Biochemist: How does a nanobody grip a surface where acidic side chains, which favor water, surround hydrophobic groups and a strand with backbone hydrogen bonds to offer? That is the problem at this site on the OCT domain of the GTPase Obg from Lacticaseibacillus casei.

The target is: YKYQPEPALKVTRDSDGTFVLTGDKIERAFKMANLDHEDGAMRFARQLRSMGVDDALRDAGAESGDLVAIDDFTFEFVE

The starting nanobody is: EVQLLESGGGEVQPGGSLRLSCAASGFTLSDYYMSWYRQAPGKQREWVSIINRAGKTRYAESVKGRFTISRDNAKNTLYLQMSSLRAEDTAVYYCARARPIGPGGLVYVGYDYWGQGTLVTVKP

Predicted complex (target, then binder):
């Protein structure tokens, strides 16, 4: 038998209207990020862009200023 | 000078309600993201709720439907209305100011100022 891996990147909306990012690549990158520091947060954002997060958010209907969440952490989508 | 001053904590019976206030000075509250965090004895600080500049809100799953974050821009004050309180809600509650950090794209919302906290005790 073989287990199918989870999607590398998934965008959903929660009941608050926030775009929620999940998926294997997101979770791995998030665990390695140092979000307590500005440099770490900026590196993480660049990493997400290289994974195609911006396009995935646009395809899901996100616009500039919208809230994006990974776990309990909040991001803003800015075009 | 930026200051955040929480108030409204106290003791309450299970099922009761409290409203916490966070008086902000040194900045216009609606220009920033504002959040509530809490820290129970012996535990790490946990996020409770956030409100963005446009007034959109998000809640931790554990408080969704029971807590409401709001603000009064004329009083420059952030609120947390808590209802249906439970023993596990006992904690010191902090307000915090945040803003987006960095260039465009997906931008982290980071915290730069914290209040001193106000204690909420829900009796067993």
């Amino acid at each position: 038998y073989k287990y199918q891996p989870e999607p590398a990147l998934k965008v959903t909306r929660d009941s608050d209207g926030t775009f929620v990012l999940t998926g294997d690549k997101i979770e791995r990158a998030f665990k390695m990020a140092n979000l307590d520091h500005e440099d770490g947060a900026m590196r993480f954002a660049r990493q997400l862009r290289s994974m195609g997060v911006d396009d995935a958010l646009r395809d899901a209907g996100a616009e500039s200023g919208d809230l994006v969440a990974i776990d309990d952490f909040t991001f803003e989508f800015v075009e | 000078e930026v200051q955040l001053l929480e108030s409204g904590g106290g003791e309450v019976q299970p099922g009761g309600s409290l409203r916490l206030s966070c008086a902000a000075s040194g900045f216009t509250l609606s220009d920033y993201y504002m959040s509530w965090y809490r820290q129970a004895p012996g535990k790490q600080r946990e996020w409770v709720s956030i409100i963005n500049r446009a007034g959109k809100t998000r809640y931790a799953e554990s408080v969704k439907g029971r807590f409401t974050i709001s603000r009064d821009n004329a009083k420059n004050t952030l609120y947390l209305q808590m209802s249906s309180l439970r023993a596990e809600d006992t904690a010191v509650y902090y307000c915090a100011r945040a803003r987006p950090i960095g260039p465009g794209g997906l931008v982290y919302v980071g915290y730069d100022y914290w209040g001193q906290g106000t204690l909420v005790t829900v009796k067993p």

Structural biologist: Every structure and binding outcome here is a computed prediction, not a measurement. Numbering is sequential along each chain, with no antibody scheme. The binder's CDR3 pairs its backbone with target Thr74, Glu76 and Val78, while CDR2 supplies salt bridges.

Biochemist: What does Ile101His/Tyr108Ile/Val109Trp do in CDR3?

Structural biologist: It is predicted to diminish binding. Originally, binder Ile101 meets target Glu38, binder Tyr108 lies against target Ala41, Phe73 and Phe75, and binder Val109 against target Thr74 and Phe75. The variant cannot be placed reliably, so its contacts are unknown and no single mutation takes the blame. The starting design remains our baseline.

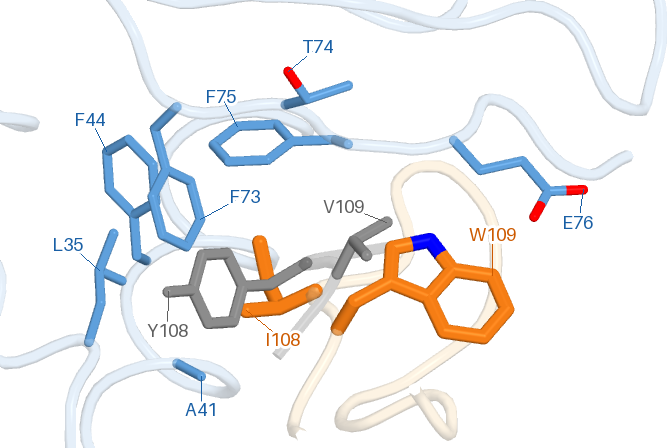
Tyr108Ile/Val109Trp, with old side chains gray and new ones orange, beside target Ala41, Phe73, Thr74 and Phe75 in blue. In every panel, a dashed line is a polar contact in that particular model; the text goes by what most predictions agree on, which may be fewer bonds.

Biochemist: And Tyr59Lys/Gly104Phe/Val109His, spanning CDR2 and CDR3?

Structural biologist: That variant is inferior by the score and is dropped. Binder Lys59 keeps the backbone hydrogen bond to target Asp16, and the phenylalanine reaches target Arg46 and Arg49. The histidine still meets target Phe75 but loses valine's backbone bond to Thr74. Weaker strand pairing may be responsible, though the mutations are not separated.

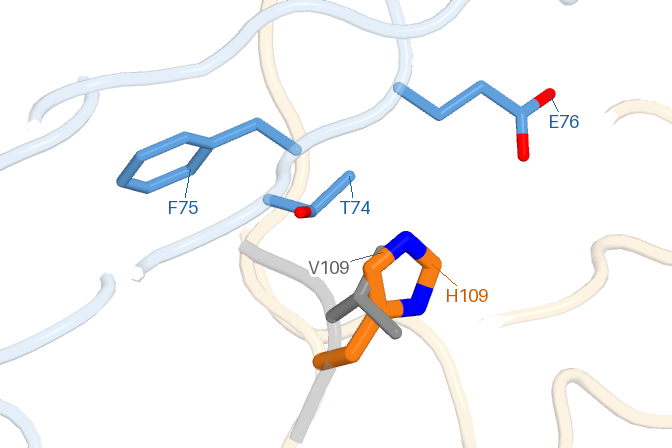
Val109His beside target Thr74, Phe75 and Glu76.

Biochemist: How does Thr57Ile in CDR2 fare?

Structural biologist: It is predicted to stabilize the complex and becomes the baseline. Threonine only grazes target Asp16, and isoleucine adds equally faint contact with Thr18 and Leu67. Binder Lys64 gains a hydrogen bond to target Ser15, but the local contacts offer little explanation.

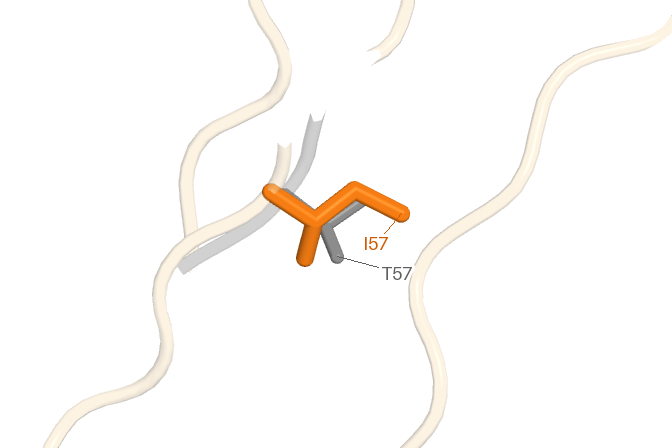
Thr57Ile, with no target residue close enough to be drawn.

Biochemist: What about Gly104Val in CDR3?

Structural biologist: Predicted binding is greatly diminished, so the baseline stands. Both residues make a backbone hydrogen bond to target Arg49. Elsewhere, CDR3 gains contacts with target Met42 and Arg49, but binder Val109 loses its backbone bond to target Thr74. The loop may be settling toward the helix at the strand's expense.

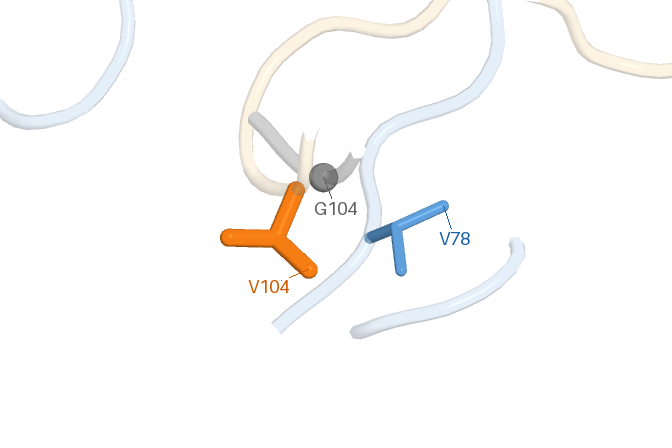
Gly104Val near target Val78.

Biochemist: Suppose the variant is Lys56Arg/Gly104Val/Val109Ile?

Structural biologist: It is superior by the score, and all three mutations carry forward. Binder Arg56 preserves lysine's salt bridge to target Asp66 and contact with Leu67. Binder Val104 now only brushes the target, while binder Ile109 retains the backbone bond to target Thr74 and contact with Phe75. Since Gly104Val alone is unfavorable, context evidently matters, but the gain cannot be assigned to one mutation.

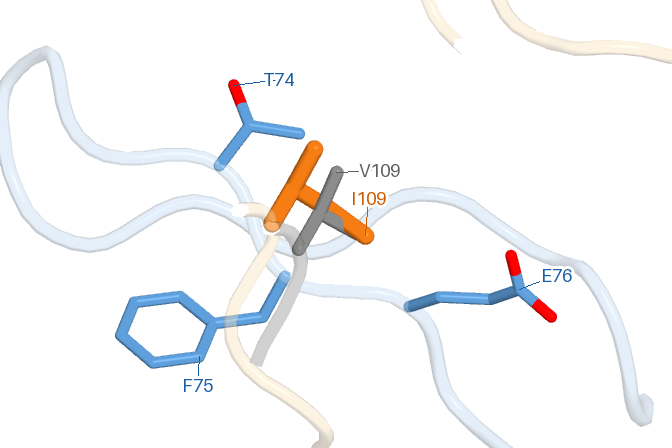
Val109Ile alongside target Thr74, Phe75 and Glu76.

Biochemist: What happens with Ile101Leu in CDR3?

Structural biologist: On this baseline it is predicted to destabilize the complex strongly, and is not adopted. Isoleucine touches target Glu38 and Ala41, leucine only Glu38. Binder Trp47 and Ile50 also lose target Asp72 and Thr74, respectively. Moving one methyl branch does not readily explain such widespread changes.

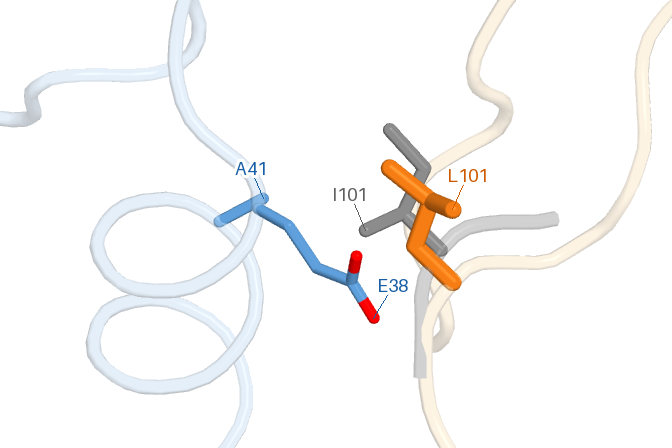
Ile101Leu next to target Glu38 and Ala41.

Biochemist: And Tyr108Leu, further along that loop?

Structural biologist: It is far inferior by the score, so tyrosine stays. Leucine keeps target Phe73 and Phe75 but exchanges Leu35 for Ala41, and several binder contacts with target Leu67 disappear. Hydrophobicity alone seems insufficient here; the longer, flat ring probably fills the space better.

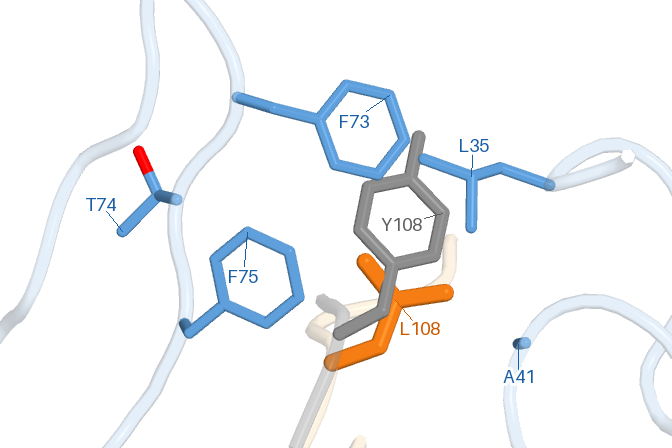
Tyr108Leu among target Leu35, Ala41, Phe73 and Phe75.

Biochemist: In CDR2, what follows from Asn52Val?

Structural biologist: It is predicted to diminish binding sharply and is set aside. Either residue rests against target Leu67, but binder Arg53 loses its salt bridge to target Glu76, and binder Ile50 leaves target Thr74. Replacing a small polar amide with a branched hydrocarbon may disturb how CDR2 presents its neighboring side chains.

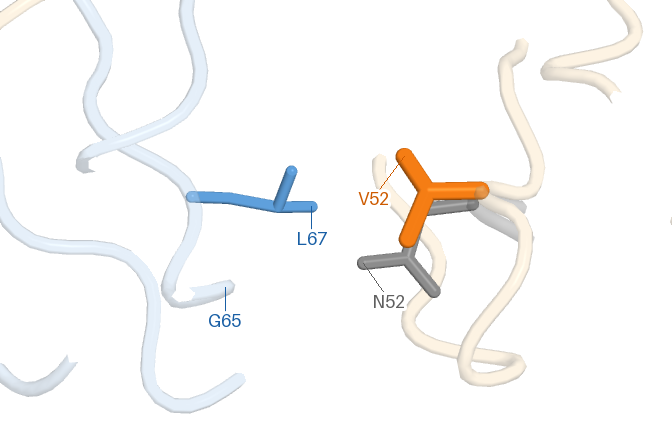
Asn52Val near target Gly65 and Leu67.

Biochemist: How about Ile109His by itself?

Structural biologist: The complex is predicted to be greatly destabilized, and isoleucine remains. No dependable binding arrangement emerges, so I cannot describe new contacts. A polar ring is plausibly a poor substitute for a compact aliphatic group against target Thr74 and Phe75.

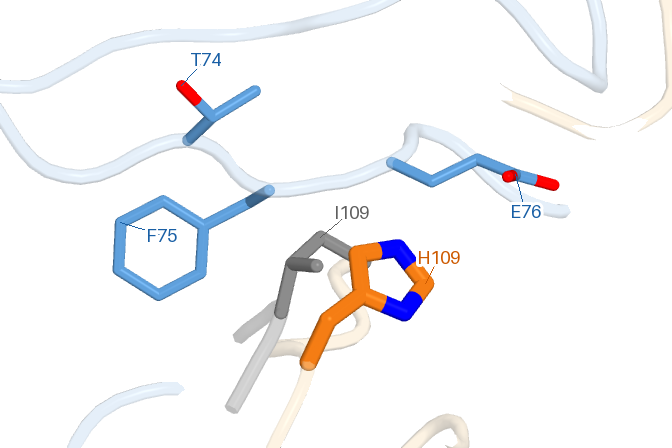
Ile109His with target Thr74, Phe75 and Glu76.

Biochemist: What does Pro100Arg do in CDR3?

Structural biologist: By the score it is far inferior, so proline is retained. Proline just skims target Glu76, and arginine just skims Val78, forming no salt bridge. Meanwhile, the bridge from binder Arg53 to target Glu76 is lost. Proline's constrained backbone may help shape the loop despite its scant contact.

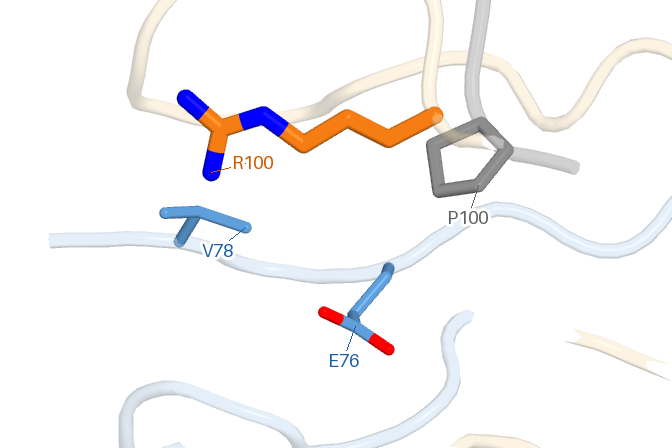
Pro100Arg near target Glu76 and Val78.

Biochemist: And Tyr59Lys on its own?

Structural biologist: It is predicted to boost binding slightly and joins the baseline. The hydrogen bond to target Asp16 uses the binder's backbone, so it survives, although binder Arg56 loses contact with target Leu67. Positive charge near this acidic loop might help, but no new salt bridge appears.

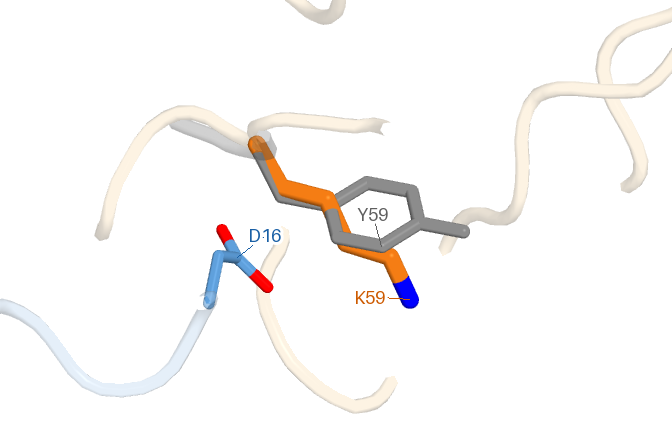
Tyr59Lys beside target Asp16.

Biochemist: What is the outcome for Arg58His/Gly105Lys/Leu106His?

Structural biologist: It is predicted to destabilize the complex severely, leaving the baseline unchanged. Beforehand, binder Arg58 bridges to target Asp14, binder Gly105 pairs its backbone with target Val78, and binder Leu106 nestles among target Leu48, Val68 and Phe75. The variant has no trustworthy placement. Histidine could be costly in that hydrophobic cluster, but any of the mutations might contribute.

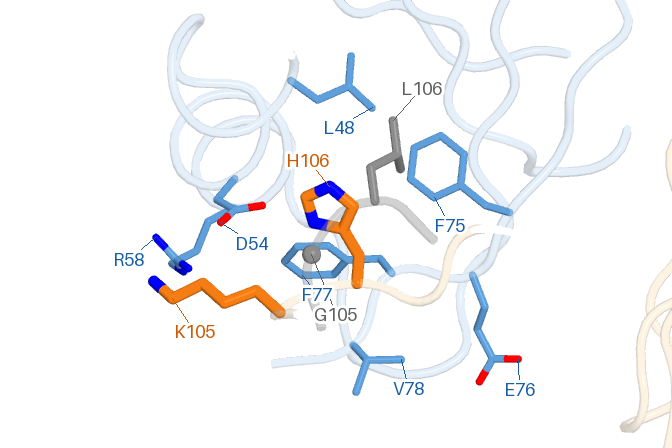
Gly105Lys/Leu106His with target Leu48, Asp54, Phe75, Phe77 and Val78.

Biochemist: How does Tyr108Ile behave alone?

Structural biologist: It is much inferior by the score and is discarded. Isoleucine retains target Ala41 and Phe75 but misses Leu35 and Phe73, and neighboring binder Ile109 loses its backbone bond to target Thr74. As with leucine, a shorter aliphatic side chain seems unable to replace the ring.

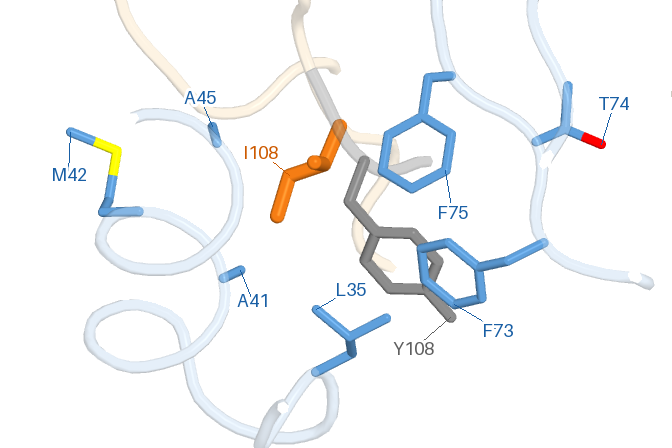
Tyr108Ile amid target Leu35, Ala41, Phe73 and Phe75.

Biochemist: Consider Asn52Phe/Pro103Leu/Ile109Ser. What results?

Structural biologist: This variant is predicted to diminish binding greatly, and none of it is kept. The binder shifts position. Its Phe52 extends contact from target Leu67 to Thr74, Phe75 and Glu76, and its Leu103 meets target Ala45 and Arg46, whereas proline only grazes Val78. Binder Ser109 abandons the strand and hydrogen-bonds to the backbone of target Leu35, His37 and Glu38. These new contacts apparently fail to repay the lost arrangement.

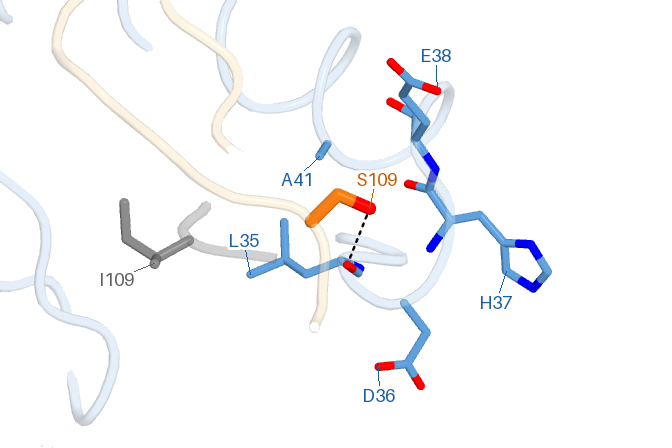
Ile109Ser near target Leu35, His37 and Glu38, with the old binder laid onto the new pose.

Biochemist: What about Ile109Leu?

Structural biologist: It is far inferior by the score, so the baseline holds. Leucine makes no persistent target contact, giving up both Thr74 and Phe75. Valine and isoleucine branch at the beta carbon, which favors an extended backbone. That may be why they can support this pairing while leucine, histidine and serine do not appear to.

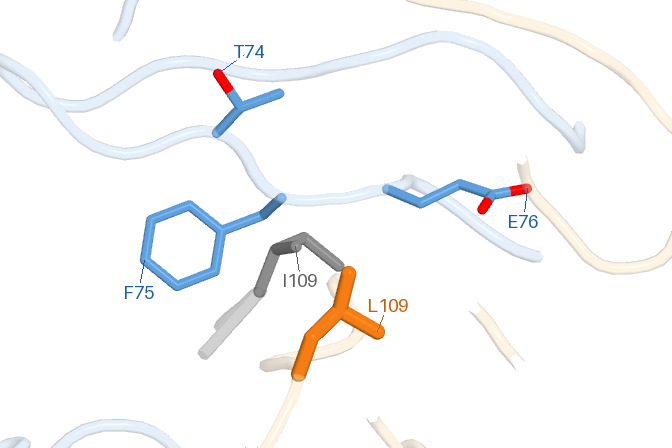
Ile109Leu with target Thr74, Phe75 and Glu76.

Biochemist: And Gly105Leu in CDR3?

Structural biologist: The prediction is a strongly destabilized complex, so glycine stays. Leucine preserves the backbone bond to target Val78 and adds contacts with Arg49, Asp54 and Glu79. However, binder Leu106 loses target Val68, and binder Ile101 loses target Ala41. A greasy side chain among charged groups may offer little while unseating its neighbors.

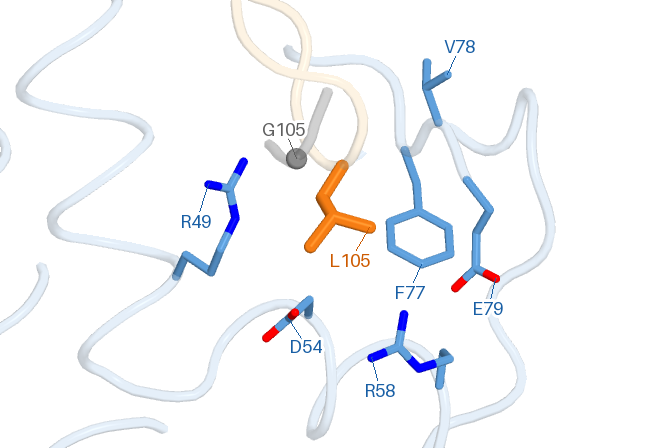
Gly105Leu among target Arg49, Asp54, Val78 and Glu79.

Biochemist: How does Arg56Trp in CDR2 compare?

Structural biologist: It is probably inferior by the score, though that is uncertain, and arginine is kept. The salt bridge to target Asp66 gives way to a glancing contact with Leu67. Losing that charge pair would be a reasonable cause.

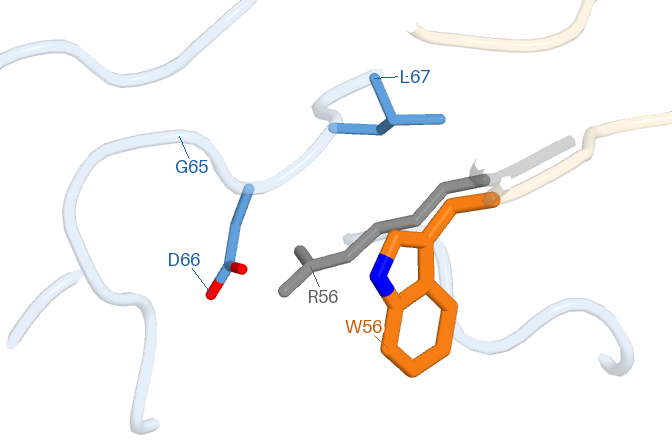
Arg56Trp beside target Gly65, Asp66 and Leu67.

Biochemist: What does Ile101Leu do on the present baseline?

Structural biologist: Here it is predicted to boost binding and is carried forward. Leucine keeps both of isoleucine's target partners, Glu38 and Ala41, and binder Pro103 gains target Met42. The only sequence difference from the earlier Ile101Leu variant is Tyr59Lys, in another loop. The contacts do not explain that dependence, so I would infer no general preference for leucine.

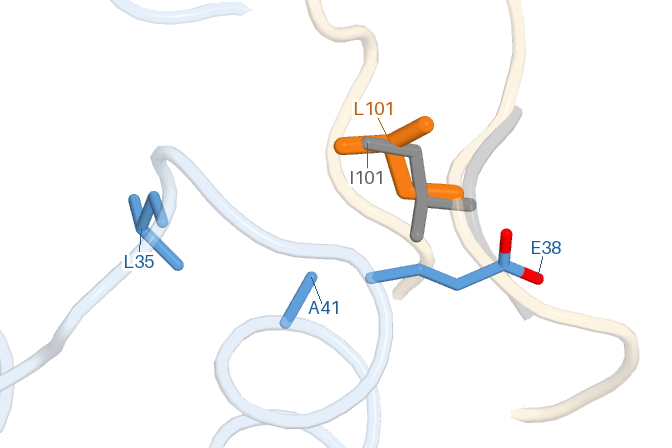
Ile101Leu near target Leu35, Glu38 and Ala41.

Biochemist: And Arg58His alone, in CDR2?

Structural biologist: It is predicted to diminish binding steeply, so arginine remains. Histidine still contacts target Thr18 and Ala69, but the salt bridge to Asp14 becomes a hydrogen bond, and the bond to Asp71's backbone vanishes. Binder Lys64 also loses target Ser15 and Asp16. Shorter and mostly neutral, histidine probably lacks the reach and charge this acidic patch favors.

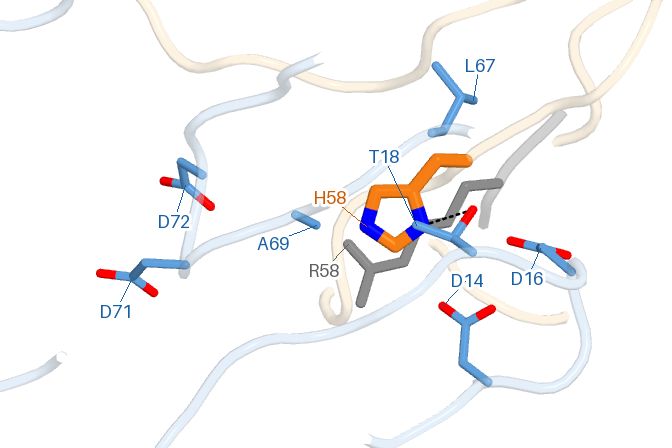
Arg58His among target Asp14, Asp16, Thr18, Ala69 and Asp71.

Biochemist: Which design comes out best overall?

Structural biologist: The one carrying Lys56Arg/Thr57Ile/Tyr59Lys/Ile101Leu/Gly104Val/Val109Ile. It is far superior to the start by the score, with a confidently predicted interface.

Its sequence is: EVQLLESGGGEVQPGGSLRLSCAASGFTLSDYYMSWYRQAPGKQREWVSIINRAGRIRKAESVKGRFTISRDNAKNTLYLQMSSLRAEDTAVYYCARARPLGPVGLVYIGYDYWGQGTLVTVKP

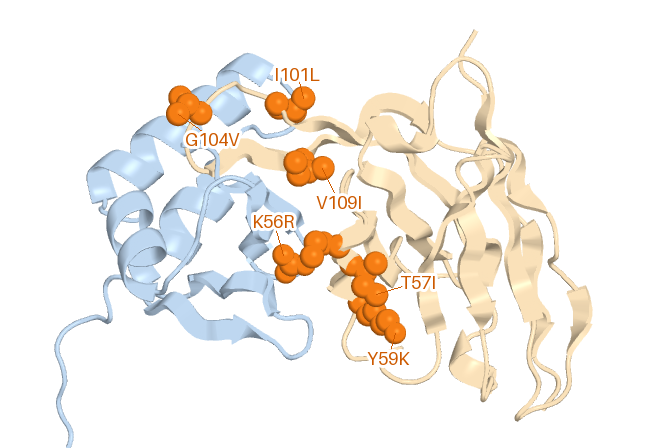
The whole final complex, with the target pale blue, the binder pale orange and side chains that differ from the start as orange spheres.

Biochemist: So what does this target want from a binder?

Structural biologist: The predictions favor a CDR3 whose residues 105, 107 and 109 pair backbones with target Val78, Glu76 and Thr74. Along that stretch of binder, they favor glycine at 105, an aromatic tyrosine at 108 and beta-branched isoleucine or valine at 109, with Leu106 seated in the hydrophobic cluster. Around this core, they favor positive charges matched to acids: binder Arg53, Arg56, Arg58, Lys64 and Arg99 meet target Glu76, Asp66, Asp14, Asp16 and Glu38, respectively.

Binder positions 101 and 104 depend on context, while Asn52 and Pro100 are best retained, possibly for loop shape. The predictions argue against removing the charge at binder 58, shortening the side chain at 108, adding bulk at 105, or gaining new contacts at the expense of strand pairing.